A leucine on one of the target's helices sits at the heart of this binding site, with greasy neighbors around it and charged residues to either side. The target is the HPt (histidine-containing phosphotransfer) domain-containing protein from Halarsenatibacter silvermanii, and its partner is an 85-residue minibinder. All structures and binding effects here are computed, not measured, and may be mistaken.

Target sequence: MQLIFVNNFLRGDYMADDSAGEFVVNVDKDLKDLIPMFMENRSSDIGNFKEMLKNDNFDEIEELAHKIKGSGGSYGFDRMTELAREIEKAAECRNEDRIAELIAEFEEHLNKVEIVYE

Starting binder: MSEEEVKEKVEEIKEYVKEEMEEIIKEAEKNGIDPSKYWSFYQFMRELIERNAAANPDEVKKIFKRAIKKVKKMLEKEIEKKKKQ

Here is the predicted structure of the unmutated complex.
């Protein structure tokens, strides 16, 4: 269904020994030119989340997370989409501790992700 | 380039992407192909238009034209595969 579904053979799903494999994201090489903008936007979003949380702006956190969730799924970044969905839910509940935890997970994922173009 | 000219170029990109992606999705549906990944491409491009296109609209337009051409080829391959079945 997603772009990653079409290229299952080219994903790291068949990799034998990779303890870091959970951070390997296979992206269609035809989309390579778009990925720097996508990654730059996600880095900016992490910074924005931290500032919004510091100021207790839960409505803004929810809105930003909603946008990330809506744009994220087609190119192998399923984990980021899942994290955005979780942040949105936590912001609806004003669960500050959960939001902080999820932002930290999002940042760790972005820092560790390794994009392989096929 | 004036601010007004940049806005016009960004709107032109937005309309181009809309027209091309809606046509791709319609063609996928016509051939019984799940359009979900093509909708996801469309949403991805819309975000980049909103956040990134104004800084260099001519370059973004070139990138999007190339990407849409490749998405069209992706759909053509899926249609061919379905016809063989």
């Amino acid at each position: 269904m997603q772009l990653i579904f079409v290229n299952n053979f080219l994903r790291g799903d068949y990799m034998a020994d990779d303890s870091a494999g959970e951070f390997v994201v296979n992206v269609d090489k035809d989309l390579k030119d778009l990925i720097p903008m996508f990654m730059e936007n996600r880095s900016s979003d992490i910074g924005n989340f931290k500032e919004m949380l510091k100021n207790d702006n839960f409505d803004e956190i929810e809105e930003l997370a909603h946008k990330i969730k809506g744009s994220g799924g087609s190119y192998g970044f399923d984990r980021m989409t899942e994290l955005a969905r979780e942040i949105e839910k936590a912001a609806e509940c004003r669960n500050e501790d959960r939001i902080a935890e999820l932002i930290a997970e999002f940042e760790e994922h972005l820092n560790k992700v390794e994009i392989v173009y096929e | 380039m004036s601010e007004e000219e940049v806005k016009e170029k960004v709107e032109e990109i937005k309309e181009y992407v809309k027209e091309e992606m809606e046509e791709i999705i319609k063609e996928a549906e016509k051939n019984g192909i799940d359009p979900s990944k093509y909708w996801s491409f469309y949403q991805f491009m819309r975000e980049l238009i909103e956040r990134n296109a104004a800084a260099n609209p001519d370059e973004v337009k070139k990138i999007f034209k190339r990407a849409i051409k490749k998405v069209k080829k992706m759909l053509e391959k899926e249609i061919e595969k379905k016809k063989k079945q």

That leucine is Leu34, initially covered by the binder's Phe44 and Leu48 from helix 2 and Phe64 and Ala67 from helix 3. Each step makes replacements in the parent, the best binder so far.

## Positions 48 and 70

What happens with Leu48 to Tyr and Lys70 to Arg? Predicted affinity falls sharply. Tyr48 keeps the target's Met37 and hydrogen-bonds to its Glu40, but leaves Leu34. Arg70 adds a salt bridge to target Asp33. The new polar contacts may be poor compensation for the lost hydrophobic fit.

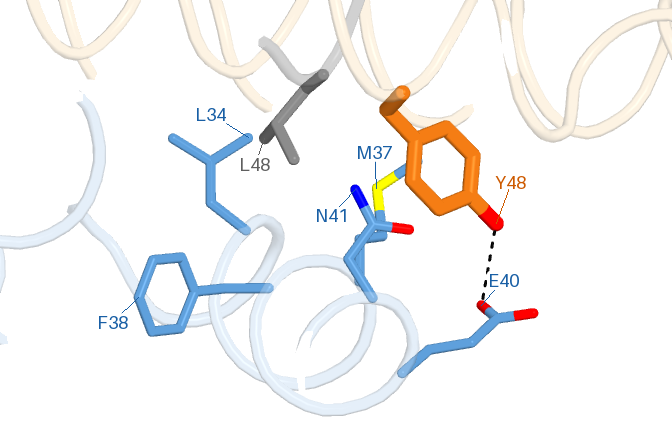
Leu48 to Tyr, old side chain gray and new orange, with target Leu34, Met37 and Glu40 in blue. In every panel, a dashed line is a polar contact in that particular model; some don't hold up in repeat predictions, and the text doesn't count them.

## Positions 47 and 63

How about Glu47 to Trp with Ile63 to His? The pair ranks far worse. Glu47 has bonds to the target's Asn41, Arg42 and Ser71, while Ile63 rests on its Asp33. The variant cannot be placed reliably, so blaming a bulky ring in a polar patch is only an inference.

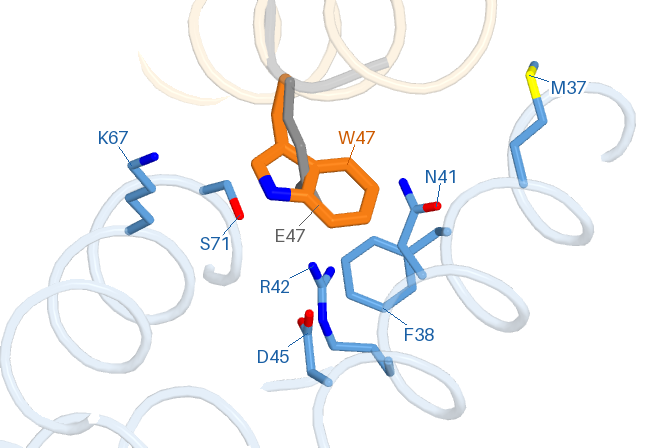
Glu47 to Trp, overlaid on the parent's pose, near target Asn41, Arg42 and Ser71.

## Positions 47 and 66

What do Glu47 to Asp and Arg66 to Ala do? They make a poorer predicted binder. The shorter acid holds the target's Asn41 and Arg42 but loses the hydrogen bond to Ser71, and alanine gives up a salt bridge to target Asp33. Either loss could matter.

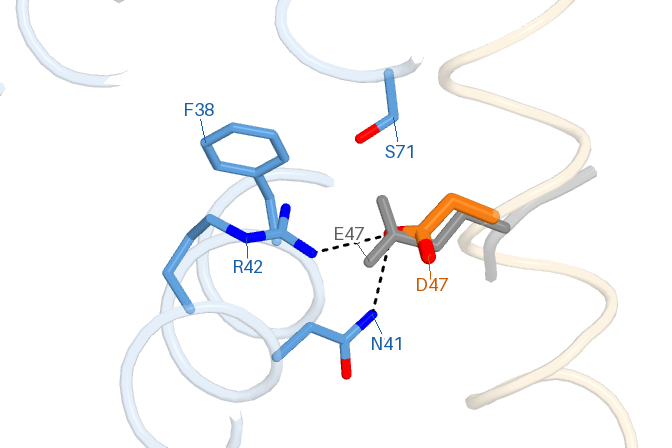
Glu47 to Asp beside target Asn41, Arg42 and Ser71.

## Positions 52 and 70

Where do Asn52 to Ser and Lys70 to Asn lead? The design is predicted to bind worse. Ser52 still touches target Met37 but, perhaps being too short, drops the hydrogen bond to target Asn41. Asn70 only grazes the target's Asp30, where lysine lay against it.

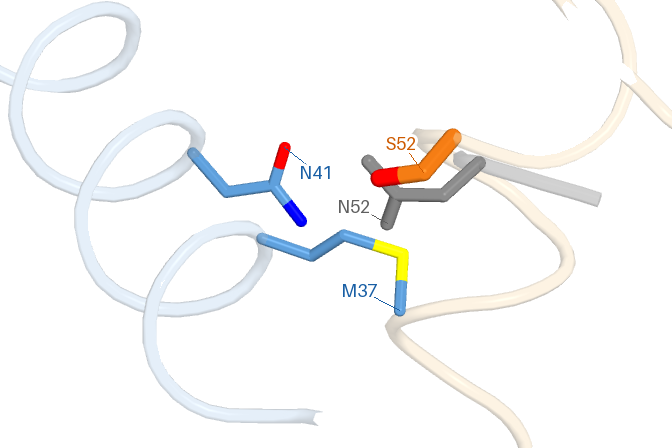
Asn52 to Ser with target Met37 and Asn41.

## Positions 43 and 44

What comes of Gln43 to Tyr and Phe44 to Trp? The ranking hardly moves. Position 43 makes little contact either way. Trp44 keeps the target's Leu34 and Phe38, trading Tyr75 for Leu31 and Ile35, so this hydrophobic patch seems to accept either ring.

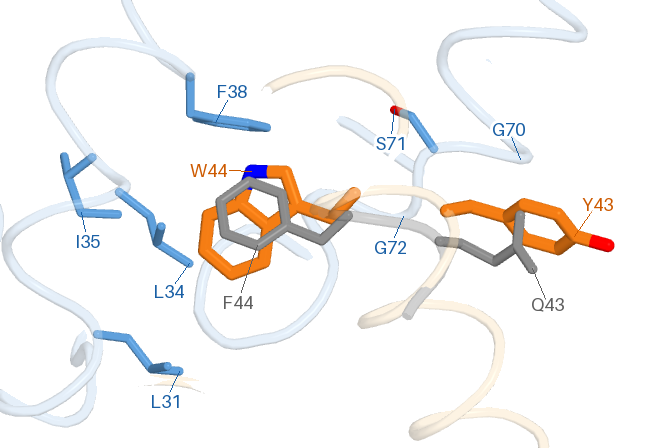
Phe44 to Trp and Gln43 to Tyr near target Leu31, Leu34, Ile35 and Phe38.

## Positions 51 and 64

How do Arg51 to Asp and Phe64 to Arg fare? They are far inferior by the score, with no trustworthy pose. In the parent, Arg51 pairs with target Asp45 and Phe64 covers target Leu34. Burying a charge beside that leucine is a plausible cost, though neither replacement is tested alone.

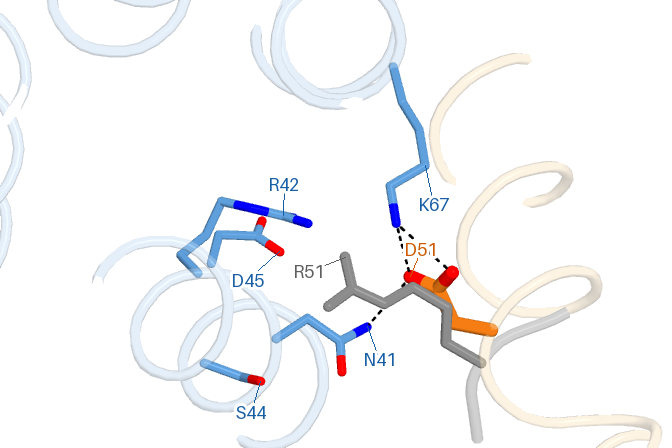
Arg51 to Asp near target Asn41, Arg42 and Asp45.

## Positions 70 and 74

And Lys70 to Asn with Met74 to Gly? Predicted affinity rises, and both enter the parent. This time Asn70 lies against the target's Asp30 and hydrogen-bonds to its Asp33. Position 74 stays marginal, but binder Lys37 gains a salt bridge to target Asp28, and Leu48 reaches target Phe38. Shedding methionine's bulk may let the helices settle differently.

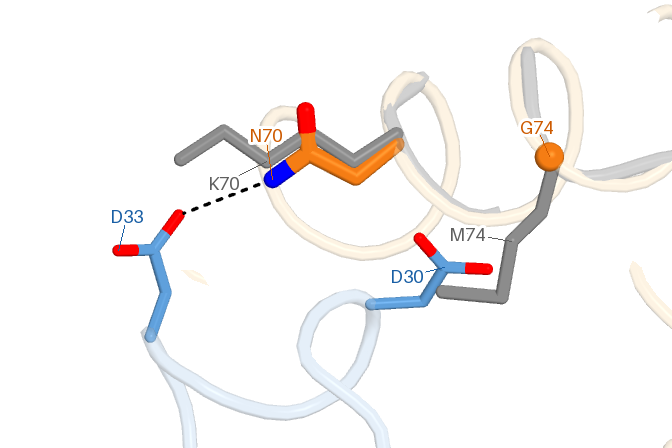
Lys70 to Asn and Met74 to Gly by target Asp30 and Asp33, with the old binder overlaid on the new pose.

## Positions 51 and 77

What follows from two charge reversals, Arg51 to Glu and Lys77 to Glu? The design ranks better and becomes the parent. Arg51 pairs with the target's Asp45 but sits near its positive Arg42. Glu51 reverses that bargain, bridging to target Arg42 and Lys67 while sitting near the negative Asp45. Position 77, previously without a stable partner, now pairs with target Lys29. Better charge matching at either spot could explain the gain.

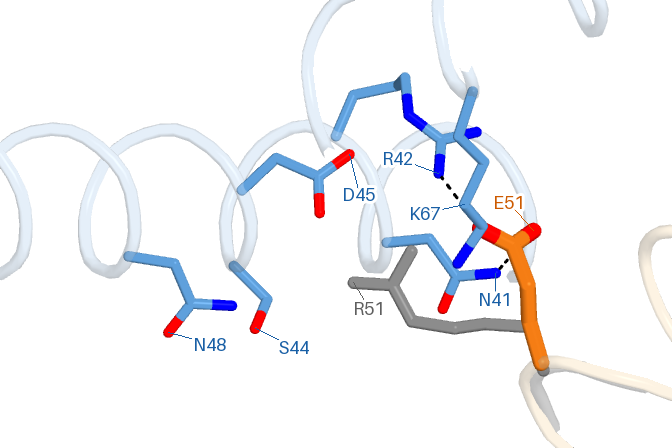
Arg51 to Glu among target Asn41, Arg42, Asp45 and Lys67.

## Positions 67 and 71

What is the effect of Ala67 to Gly and Val71 to Ile? Predicted binding holds level. The binder's positions 67 and 48 loosen their hold on target Leu34, while Ile71 settles against target Asp30. The losses and gains may cancel.

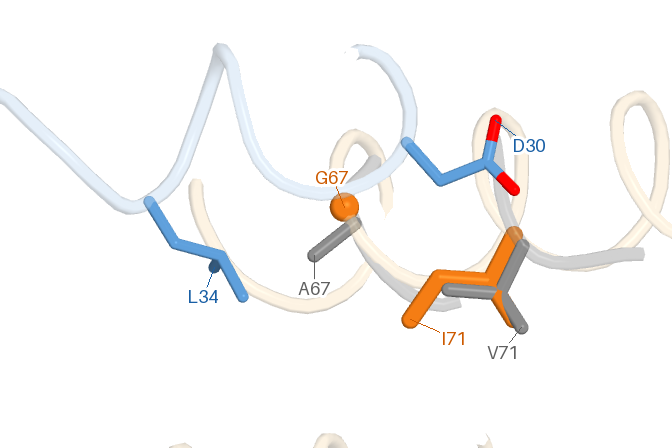
Ala67 to Gly and Val71 to Ile beside target Asp30 and Leu34.

## Positions 59 and 70

How does the binder take Glu59 to Lys and Asn70 to Arg? It ranks about the same. Position 59 has no lasting contact before or after. Arg70 turns the hydrogen bond with target Asp33 into a salt bridge, which may be worth little extra where water competes.

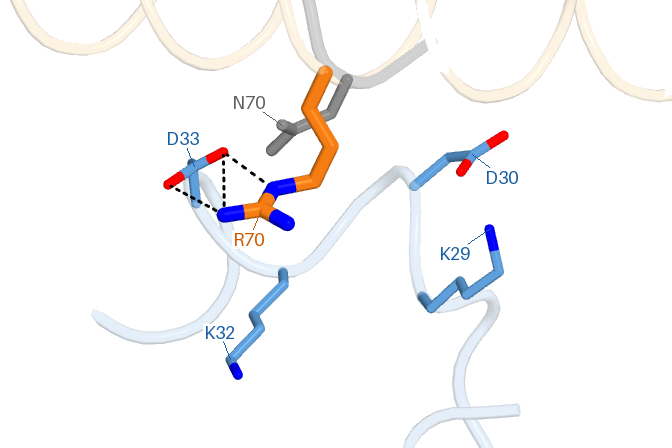
Asn70 to Arg near target Asp30, Lys32 and Asp33.

## Positions 67 and 74

What about Ala67 to Tyr and Gly74 to His? Predicted affinity falls. Tyr67 spreads from the target's Leu34 onto its Asp30, Leu31 and Asp33, and His74 hydrogen-bonds to that same Asp30. However, the binder's Met45, Phe64 and Asn70 each lose packing, suggesting that the rings displace their neighbors.

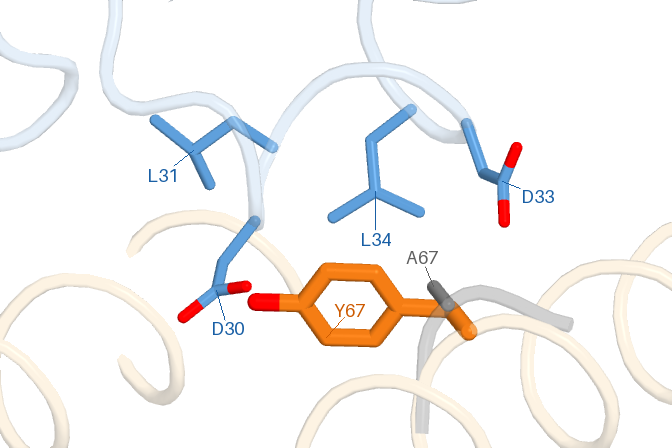
Ala67 to Tyr with target Asp30, Leu31, Asp33 and Leu34.

## Positions 44 and 70

Where do Phe44 to Ala and Asn70 to Arg leave things? The variant roughly ties with the parent. Alanine retains the target's Tyr75 but abandons its Leu31, Leu34, Ile35 and Phe38, while Arg70 bridges to target Asp33. The contacts do not explain why so much packing can go.

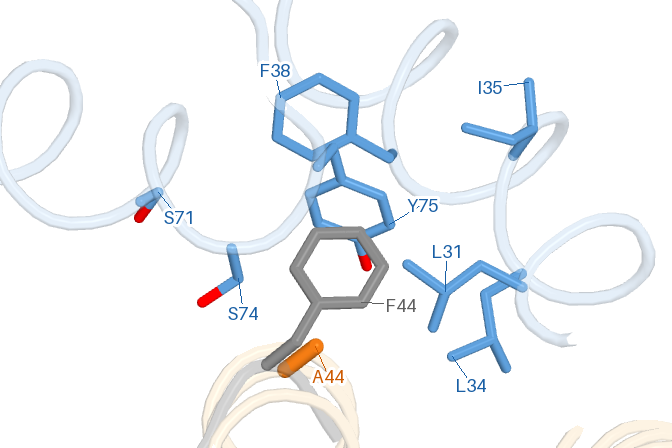
Phe44 to Ala facing target Leu31, Leu34, Phe38 and Tyr75.

## Positions 41 and 51

What results from Phe41 to Asn and Glu51 to Trp? This is a much poorer predicted binder. Asn41 hydrogen-bonds to target Asp28 but covers less than the ring did. Trp51 lies across the target's Arg42 and Lys67 without pairing with their charges, and binder Glu77 loses target Lys29. The missing salt bridges probably contribute.

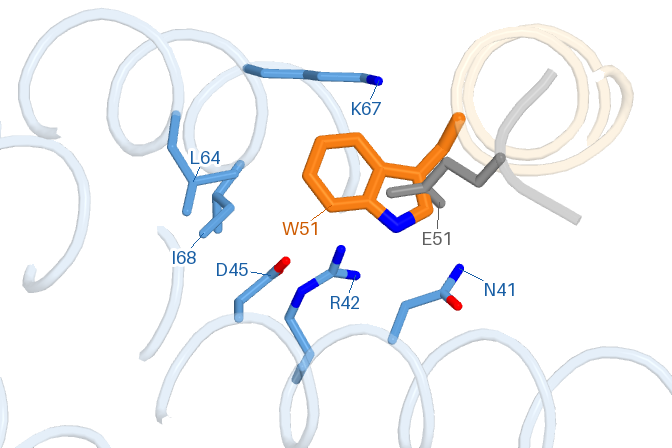
Glu51 to Trp among target Arg42, Asp45, Leu64 and Lys67.

## Positions 47 and 70

How does Glu47 to Asp combine with Asn70 to Arg? Predicted affinity is essentially unchanged. In this parent, Glu47 merely brushes the target's Gly70, Ser71 and Tyr75, so shortening it presumably sacrifices little. Arg70 again pairs with target Asp33.

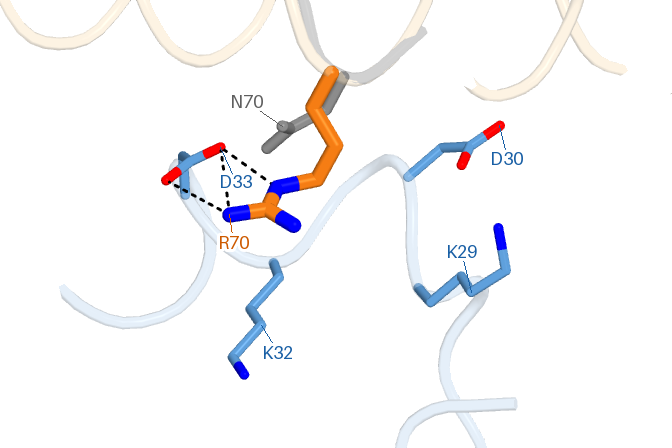
Asn70 to Arg beside target Asp30, Lys32 and Asp33.

## Positions 44 and 70 revisited

What if the replacements are Phe44 to Val and Asn70 to Lys? The design ranks worse. Val44 touches only target Tyr75. Lys70 bridges to the target's Asp33 but leaves its Asp30, and binder Glu77 loses target Lys29. Since the Ala44 variant holds level, the missing ring alone is an unlikely explanation.

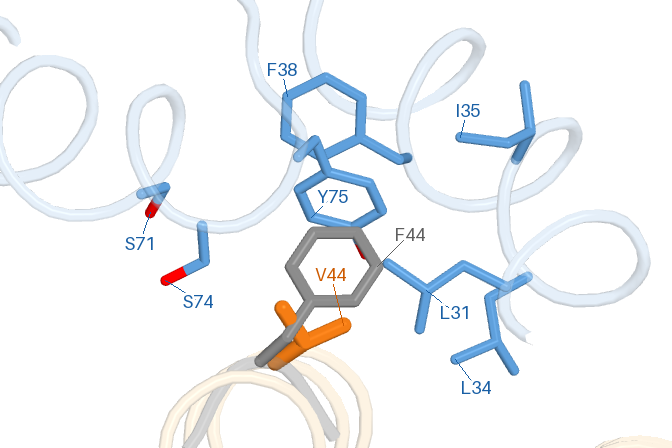
Phe44 to Val facing target Leu34, Phe38 and Tyr75.

## Positions 41 and 70

What do Phe41 to Met and Asn70 to Arg bring? The result is comparable by the score. Methionine covers the target's Asp28, Asp30 and Leu31 as phenylalanine does, suggesting that a flexible hydrophobic chain can stand in. Arg70 makes its usual bridge to target Asp33.

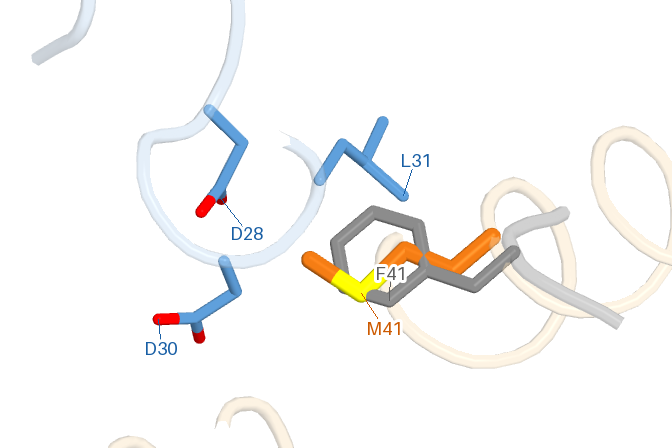
Phe41 to Met against target Asp28, Asp30 and Leu31.

## What the predictions favor

The best design carries Arg51 to Glu, Lys70 to Asn, Met74 to Gly and Lys77 to Glu. It is predicted to bind far better than the start, with a confidently modelled interface.

Final binder: MSEEEVKEKVEEIKEYVKEEMEEIIKEAEKNGIDPSKYWSFYQFMRELIEENAAANPDEVKKIFKRAIKNVKKGLEEEIEKKKKQ

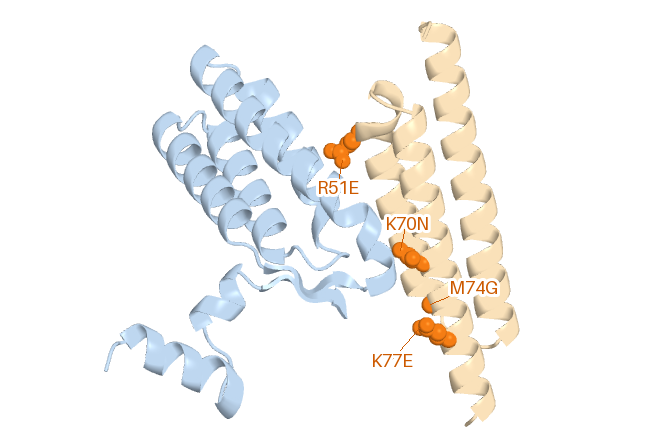
The final complex, target pale blue and binder pale orange, with side chains changed from the start as orange spheres.

The predictions favor a hydrophobic center, with binder positions 41, 44, 45, 48, 64 and 67 covering the patch around the target's Leu31, Leu34, Met37 and Phe38. Position 41 accepts Phe or Met. Position 44 is less clear, as designs with Trp or Ala hold level while one with Val slips.

Around that center, they favor matched polar partners: Glu51 for the target's Arg42 and Lys67, Glu77 for its Lys29, Lys37 for its Asp28, and Asn52 for its Asn41. Alongside Gly74, either Asn or Arg at position 70 suits target Asp33.

Designs rank lower with bulky rings at binder positions 47, 48, 51 or 67, or with a charge at 64. Because every replacement comes paired with another, these are patterns to be wary of rather than proven individual effects.